# Side-chain choices in a minibinder against an elasmobranch THD domain-containing protein

The surface covered by this binder was an exposed β-strand, with its neighboring strands and an adjoining loop, on a THD domain-containing protein from Elasmobranchii, the sharks and rays. The binder was a 65-residue miniprotein. All structures and binding effects described here were inferred by computation, and none was observed in an experiment.

Target sequence: MKYNAAGYLVIPTNGIYFIYAQVTFKCLQDCSKLVQQFFVSIFKKNNHYQDPEVLLKSYVRPQAKGDDFLKISTYQGGAFKLYADDHMYVEVPKNSRISVHEQETYFGAFLLEPSASD

Starting binder sequence: MVEIELEDEGELLDLFDELIEEVLETGDPKVYRITLGGDNFLAIVFRDPDDPDVFRFILIRTEPN

Folding the sequences together gives this model.
Amino acid sequence: MKYNAAGYLVIPTNGIYFIYAQVTFKCLQDCSKLVQQFFVSIFKKNNHYQDPEVLLKSYVRPQAKGDDFLKISTYQGGAFKLYADDHMYVEVPKNSRISVHEQETYFGAFLLEPSASD
Amino acid sequence: MVEIELEDEGELLDLFDELIEEVLETGDPKVYRITLGGDNFLAIVFRDPDDPDVFRFILIRTEPN
């Protein structure tokens, strides 16, 4: 798998891939306002003439609230038939505070089954 | 399995709120087939097993036959 400068995962060969991401959100204060908007989407973009397609989306909604501190993760993954040069990326809400520790926030893929394409 | 047709994300989030109430009432995860703007998804709503104050809603894109 290769990452480009814009944070895409670029699919190298046709096949069935397991695509996964975990995003860990952090909120230090005023958390009730932000938790209404916690989501993570994984998109596929395959050419300049089509809109990106969402493959996975997760919402998380904490019910209780203290407003002083919240650390909560979303994990999503699935198996998808993908094609060479498909570009995969992750979207989160604007202005999200995210832990960038690799153990807490990550995005990746691995090949499950090669395609018998020419 | 129940199929639910949705036009936009606003309707999706309204569905999430409704399904949270169902999960609270029954204690069971809920799984639906949905369409959102013509795209097909498997939708799963459940209460976090490690944090009972957290609910999660997961959409997984599926392909029609």

In the starting model, the binder's fourth strand paired with the target through backbone hydrogen bonds to target Leu55, Lys57, Tyr59 and Arg61. The binder's first helix lay over target Tyr59 and Arg61, forming salt bridges with target Lys57 and Arg61. Each candidate carried binder mutations and was compared with the working design, the best sequence up to that point.

## Candidate 1: D51N

D51N left predicted binding essentially unchanged and was not kept. Binder Asp51 sat in a loop without lasting contact with the target, as did the asparagine. Removing the negative charge apparently mattered little here.

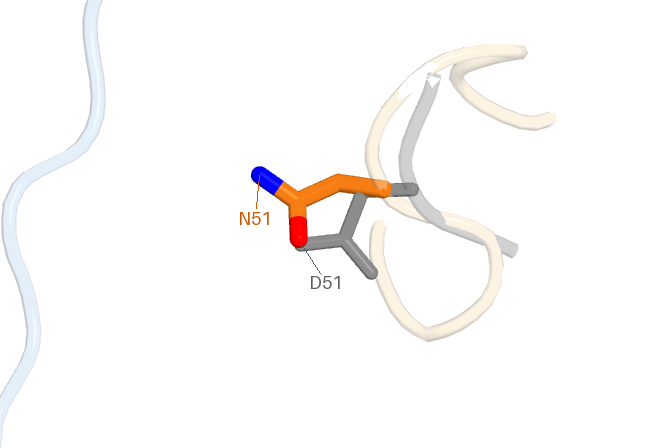
D51N, with no target residue near enough to draw; close-ups show old side chains in gray, new ones in orange and target residues in blue. These views use one predicted model apiece and draw its polar contacts as dashes; a bond that most other predictions lack is treated as absent in the text.

## Candidate 2: L13M + R61H

L13M + R61H came out behind in the prediction and was dropped. In the helix, binder Met13 rested against target Tyr59 as leucine had. On the fourth strand, binder His61 kept the backbone pairing with target Leu55, but offered target Glu53 a hydrogen bond where arginine had made a salt bridge. A shorter, mostly neutral side chain may suit that acidic partner less well, although the methionine could also have contributed.

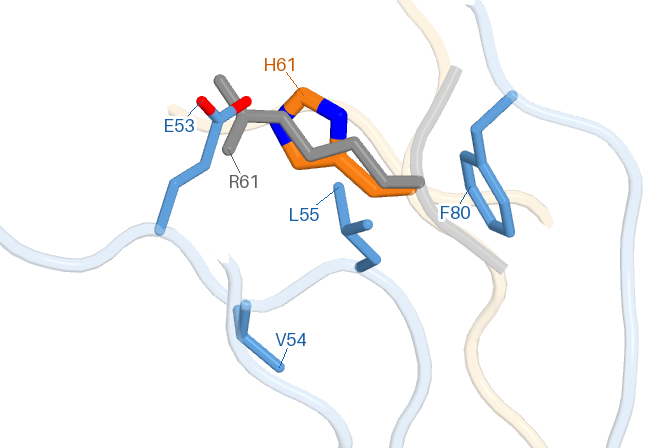
R61H with target Glu53, Val54, Leu55 and Phe80.

## Candidate 3: F57L

F57L was predicted to improve binding and became the working design. Binder Leu57, on the fourth strand, preserved both the backbone hydrogen bonding and the side-chain packing that phenylalanine had with target Tyr59. The contacts therefore did not explain the gain, though a smaller hydrophobic group may have fitted more comfortably.

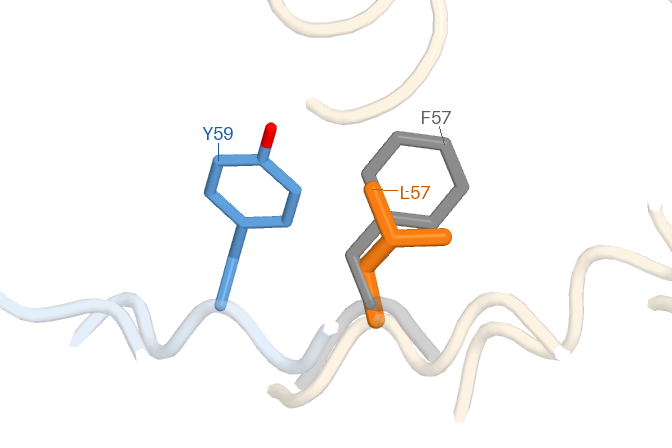
F57L beside target Tyr59.

## Candidate 4: L57Y

The calculation strongly disfavored L57Y, and leucine stayed. Binder Leu57 had nestled against target Tyr59, whereas the tyrosine variant could not be placed reliably on the target. The order of leucine, then phenylalanine, then tyrosine suggested limited room, perhaps with an added cost for burying a hydroxyl group.

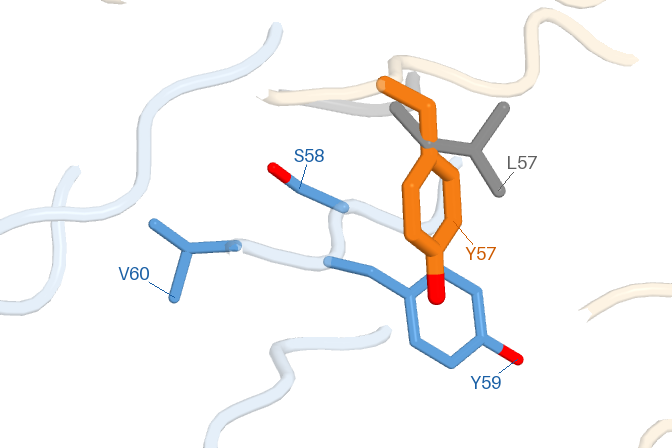
L57Y laid onto the earlier design's pose, with target Ser58, Tyr59 and Val60.

## Candidate 5: F16Q + F55Y

F16Q + F55Y was predicted to impair binding severely and was discarded. Binder Phe16, in the helix, had covered target Tyr59 and Arg61, while binder Phe55, on the fourth strand, had paired with target Arg61 and leaned on Gln63. No dependable model of the complex emerged. Both mutations made a hydrophobic site more polar, and this candidate could not separate their effects.

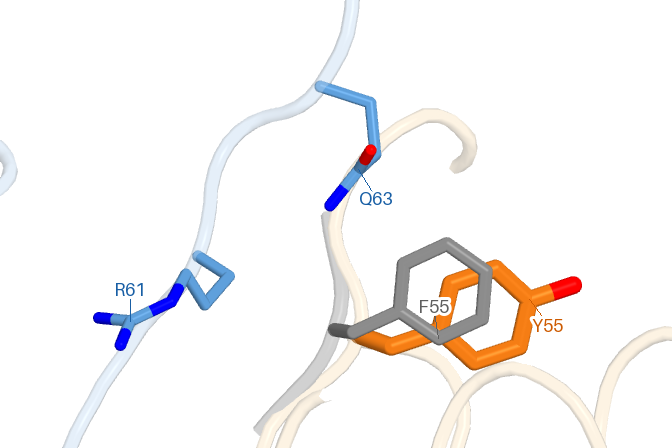
F55Y superimposed on the earlier design's pose, with target Arg61 and Gln63.

## Candidate 6: V54E + I58L

V54E + I58L fell far behind in the prediction and was not kept. On the fourth strand, binder Val54 had fitted against target Pro62 and Ile72, while binder Ile58 only grazed target Lys57, Ser58, Tyr75 and Gln76. The variant's bound position was uncertain. A charge on a nonpolar patch was a plausible cause, but both mutations also removed β-branched residues, which tend to support strands.

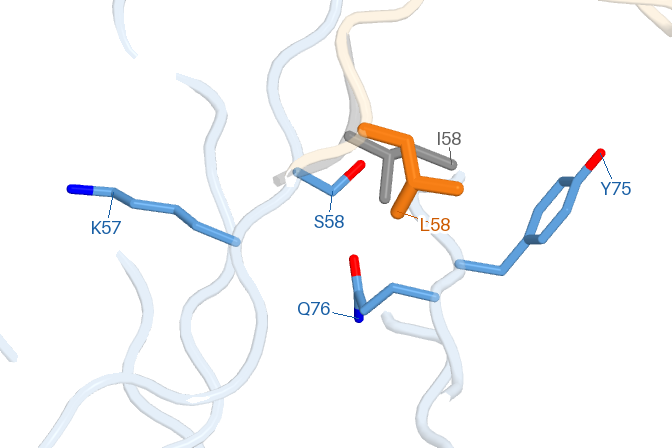
I58L overlaid on the earlier design's pose, with target Lys57, Ser58, Tyr75 and Gln76.

## Candidate 7: L13A + F16Y

L13A + F16Y was predicted to destabilize the complex greatly and was set aside. Binder Leu13 and Phe16 had both pressed against target Tyr59 from the helix, and the variant yielded no trustworthy binding arrangement. Alanine removed hydrophobic bulk and tyrosine added a hydroxyl, so either might have disturbed this cluster.

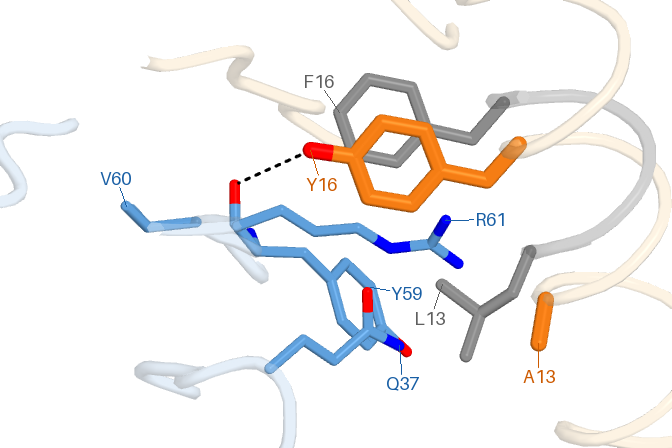
F16Y and L13A with target Gln37, Tyr59, Val60 and Arg61.

## Candidate 8: I20Y

I20Y was heavily disfavored by the calculation, so isoleucine remained. In the working design, binder Ile20 reached from the helix to target Arg61. Tyrosine kept that contact and hydrogen-bonded to target Gln63, which binder Asp53 now also touched. However, binder Val54 lost its contact with target Pro62. The larger ring may have shifted the interface at a cost that the new hydrogen bond could not repay.

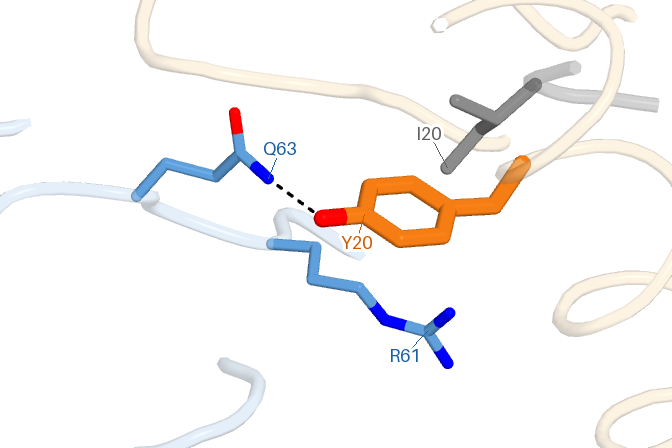
I20Y with target Arg61 and Gln63.

## Candidate 9: K30R + R56Q

K30R + R56Q was predicted to stabilize the complex, and both mutations were carried forward. Binder position 30, on the second strand, made no persistent target contact with either side chain. On the fourth strand, binder Gln56 retained arginine's packing against target Val60 and its hydrogen bond to the backbone of target Ser73. Binder Asp50 also gained a hydrogen bond to target Tyr75. A positive charge thus seemed unnecessary at binder position 56, although neither mutation could be credited alone.

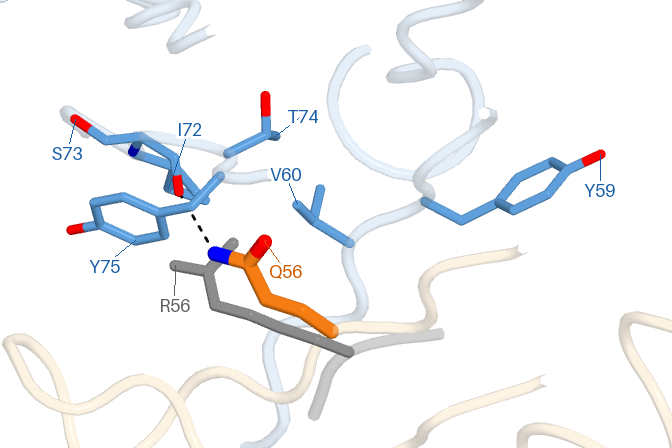
R56Q with target Tyr59, Val60, Ile72, Ser73, Thr74 and Tyr75.

## Candidate 10: N40Y

N40Y came out ahead in the prediction and joined the working design. Neither asparagine nor tyrosine at this site on the binder's third strand stayed in touch with the target, so contacts offered no explanation. Tyrosine's greater preference for β-strands might have helped the binder's own fold.

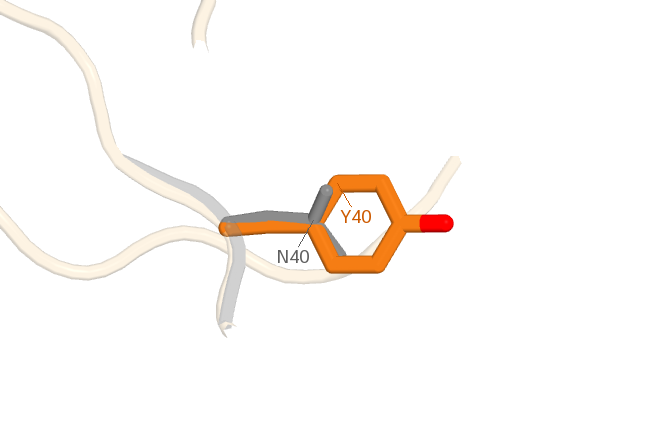
N40Y, with no target residue close enough to be drawn.

## Candidate 11: E9Q + R61K

With E9Q + R61K, the prediction came out about level, and the working design stood. In the helix, binder Gln9 kept glutamate's contacts with target Tyr59 but lost the salt bridge to target Lys57. Binder Lys61 preserved the salt bridge to target Glu53 and the pairing with Leu55, while giving up a hydrogen bond to the backbone of target Val54.

Elsewhere, binder Asp51 gained a salt bridge to target Lys65, new packing appeared at target Lys65 and Gln76, and binder Gln56 left target Val60. These gains and losses may have balanced.

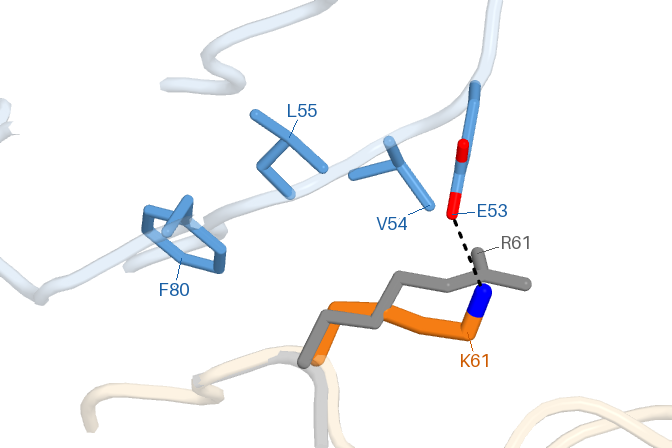
R61K with target Glu53, Val54, Leu55 and Phe80.

## Candidate 12: E9I + F55W

A large loss of binding was predicted for E9I + F55W, which was dropped. Binder Ile9 still touched target Tyr59 but could make neither glutamate's hydrogen bond to it nor the salt bridge to target Lys57. Binder Trp55 kept its backbone pairing but lost the contact with target Gln63. Binder Phe16 and Ile20 also lost contact with target Val60 and Arg61, respectively, suggesting that one or both mutations had unsettled the helix.

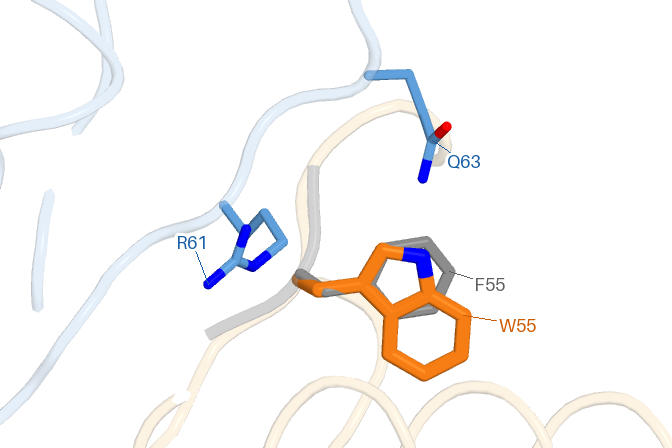
F55W with target Arg61 and Gln63.

## Candidate 13: L13V

The calculation disfavored L13V, and leucine was retained. Binder Leu13 had lain against target Tyr59, but valine merely brushed target Arg61, and binder Phe16 lost contact with target Val60. Valine was probably too short to reach the tyrosine ring, and it is also less suited to helices. The earlier candidate with alanine here was consistent with a need for length.

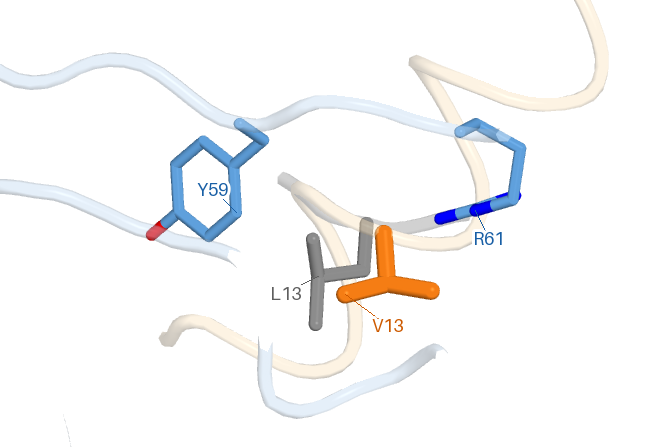
L13V with target Tyr59 and Arg61.

## Candidate 14: D51N + I58T

D51N + I58T was favored by the calculation and became the working design. Binder Thr58 hydrogen-bonded to target Ser58, which isoleucine had only skimmed. Binder Asn51 hydrogen-bonded to the backbone of target Lys71, where aspartate had made no stable contact, and binder Gln56 gained packing against target Thr74.

Threonine supplies a hydroxyl while keeping the β-branching that suits a strand. Since D51N alone had been neutral, threonine was the likelier contributor, but that comparison involved an earlier design, and the mutations may have cooperated.

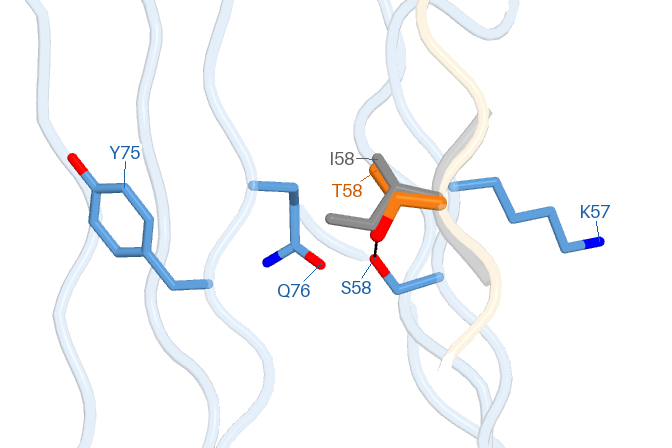
I58T with target Lys57, Ser58, Tyr75 and Gln76.

## Candidate 15: D53N

D53N was predicted neither to improve nor to impair binding appreciably, and it was not adopted. Like aspartate, binder Asn53 made a backbone hydrogen bond with target Gln63 and touched Ala64, so this loop position seemed not to need a charge. Binder Val54 lost contact with target Pro62, showing that this loss need not bring a predicted penalty.

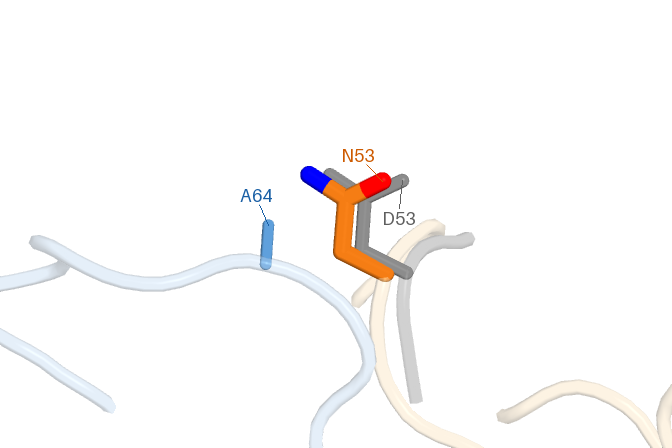
D53N beside target Ala64.

## Candidate 16: I20Y

On the updated working design, I20Y came out behind in the prediction and was rejected. Binder Tyr20 gave up isoleucine's contact with target Arg61 and found no steady replacement. Binder Gln56 gained interactions with target Ser58 and Tyr75, but binder Phe16, Asn51 and Asp53 lost contacts with target Val60, Lys71 and Ala64, respectively. In both backgrounds, the bulky ring appeared to rearrange the interface unfavorably.

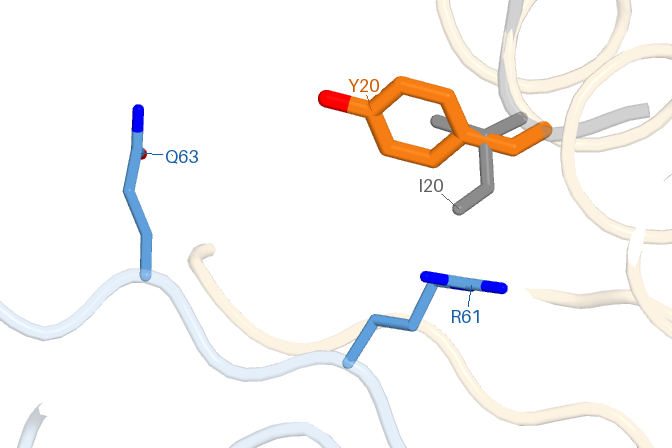
I20Y with target Arg61 and Gln63.

## Candidate 17: F16Q

F16Q was predicted to destabilize the complex substantially and was discarded. Binder Phe16 had spread across target Tyr59, Val60 and Arg61, whereas glutamine hydrogen-bonded to target Gln37 and Arg61. Binder Leu59 gained contact with target Tyr59, and binder Val54 lost target Pro62. Polar bonds apparently could not replace the broad hydrophobic cover of the ring. This mutation alone might therefore have accounted for the outcome of F16Q + F55Y.

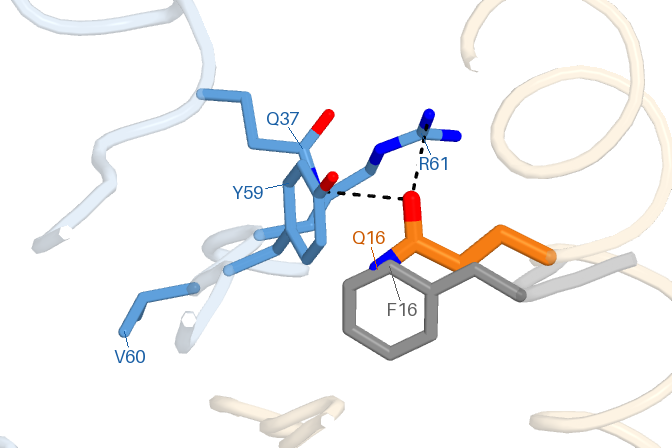
F16Q with target Gln37, Tyr59, Val60 and Arg61.

## Candidate 18: F55L + T58V

F55L + T58V was strongly disfavored by the calculation and was not kept. Binder Leu55 retained the backbone pairing but no longer reached target Gln63. Binder Val58, similar to threonine in shape but lacking its hydroxyl, lost the hydrogen bond to target Ser58. Binder Leu24 and Leu59 gained contacts with target Gln63 and Tyr59, respectively, while binder Phe16 lost target Val60. Either mutation, or both, could have caused the decline.

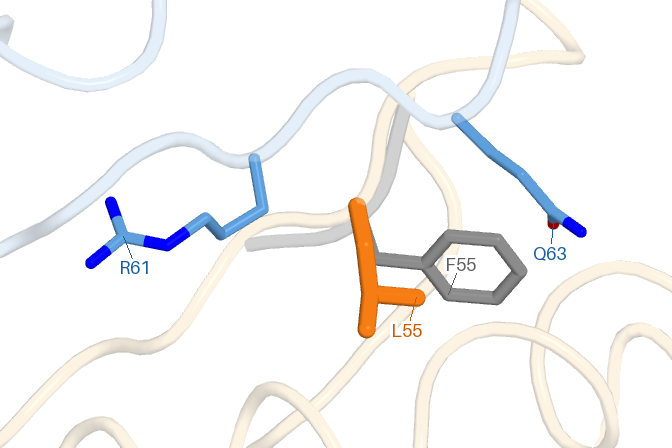
F55L with target Arg61 and Gln63.

## What the predictions favored on this surface

The best design was candidate 14, which carried K30R + N40Y + D51N + R56Q + F57L + I58T. It came out far ahead of the starting binder in the prediction, and its interface was modelled with confidence.

Final binder sequence: MVEIELEDEGELLDLFDELIEEVLETGDPRVYRITLGGDYFLAIVFRDPDNPDVFQLTLIRTEPN

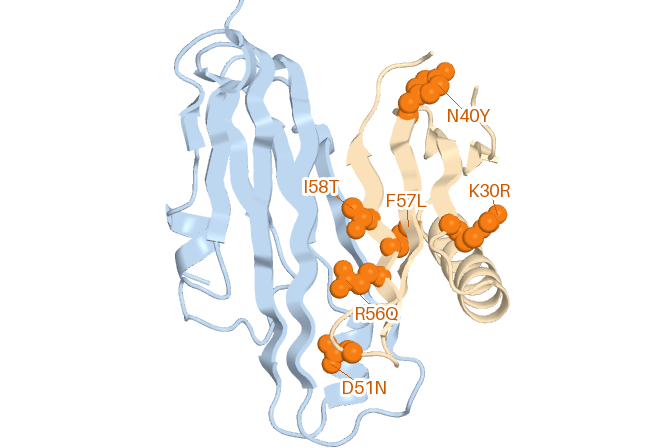
The whole final complex, with the target in pale blue, the binder in pale orange and side chains that differ from the start as orange spheres.

The predictions favored a binder strand paired along the target from Leu55 to Gln63, with a well-fitted hydrophobic cluster around target Tyr59 and Arg61. In the binder, that meant phenylalanine at position 16, leucine at 13 and 57, and isoleucine at 20. Binder Val54 against target Pro62 and Ile72, and binder Phe55 against target Gln63, also appeared worth keeping, although they were changed only alongside other mutations.

Around this cluster, the favored designs matched polar groups to polar partners: binder Thr58 to target Ser58, and binder Gln56 and Asn51 to the target backbone. Paired mutations also suggested keeping a hydrogen-bonding side chain at binder position 9 and a long, positive one at binder position 61, facing target Glu53. Binder Tyr40 was favored without any lasting target contact.

The calculation argued against shortening binder Leu13, replacing binder Phe16 with a polar side chain, or placing tyrosine at binder positions 20 and 57. Less certainly, it argued against a charge at binder position 54. Within the hydrophobic cluster, new hydrogen bonds were not predicted to make up for a poorer fit.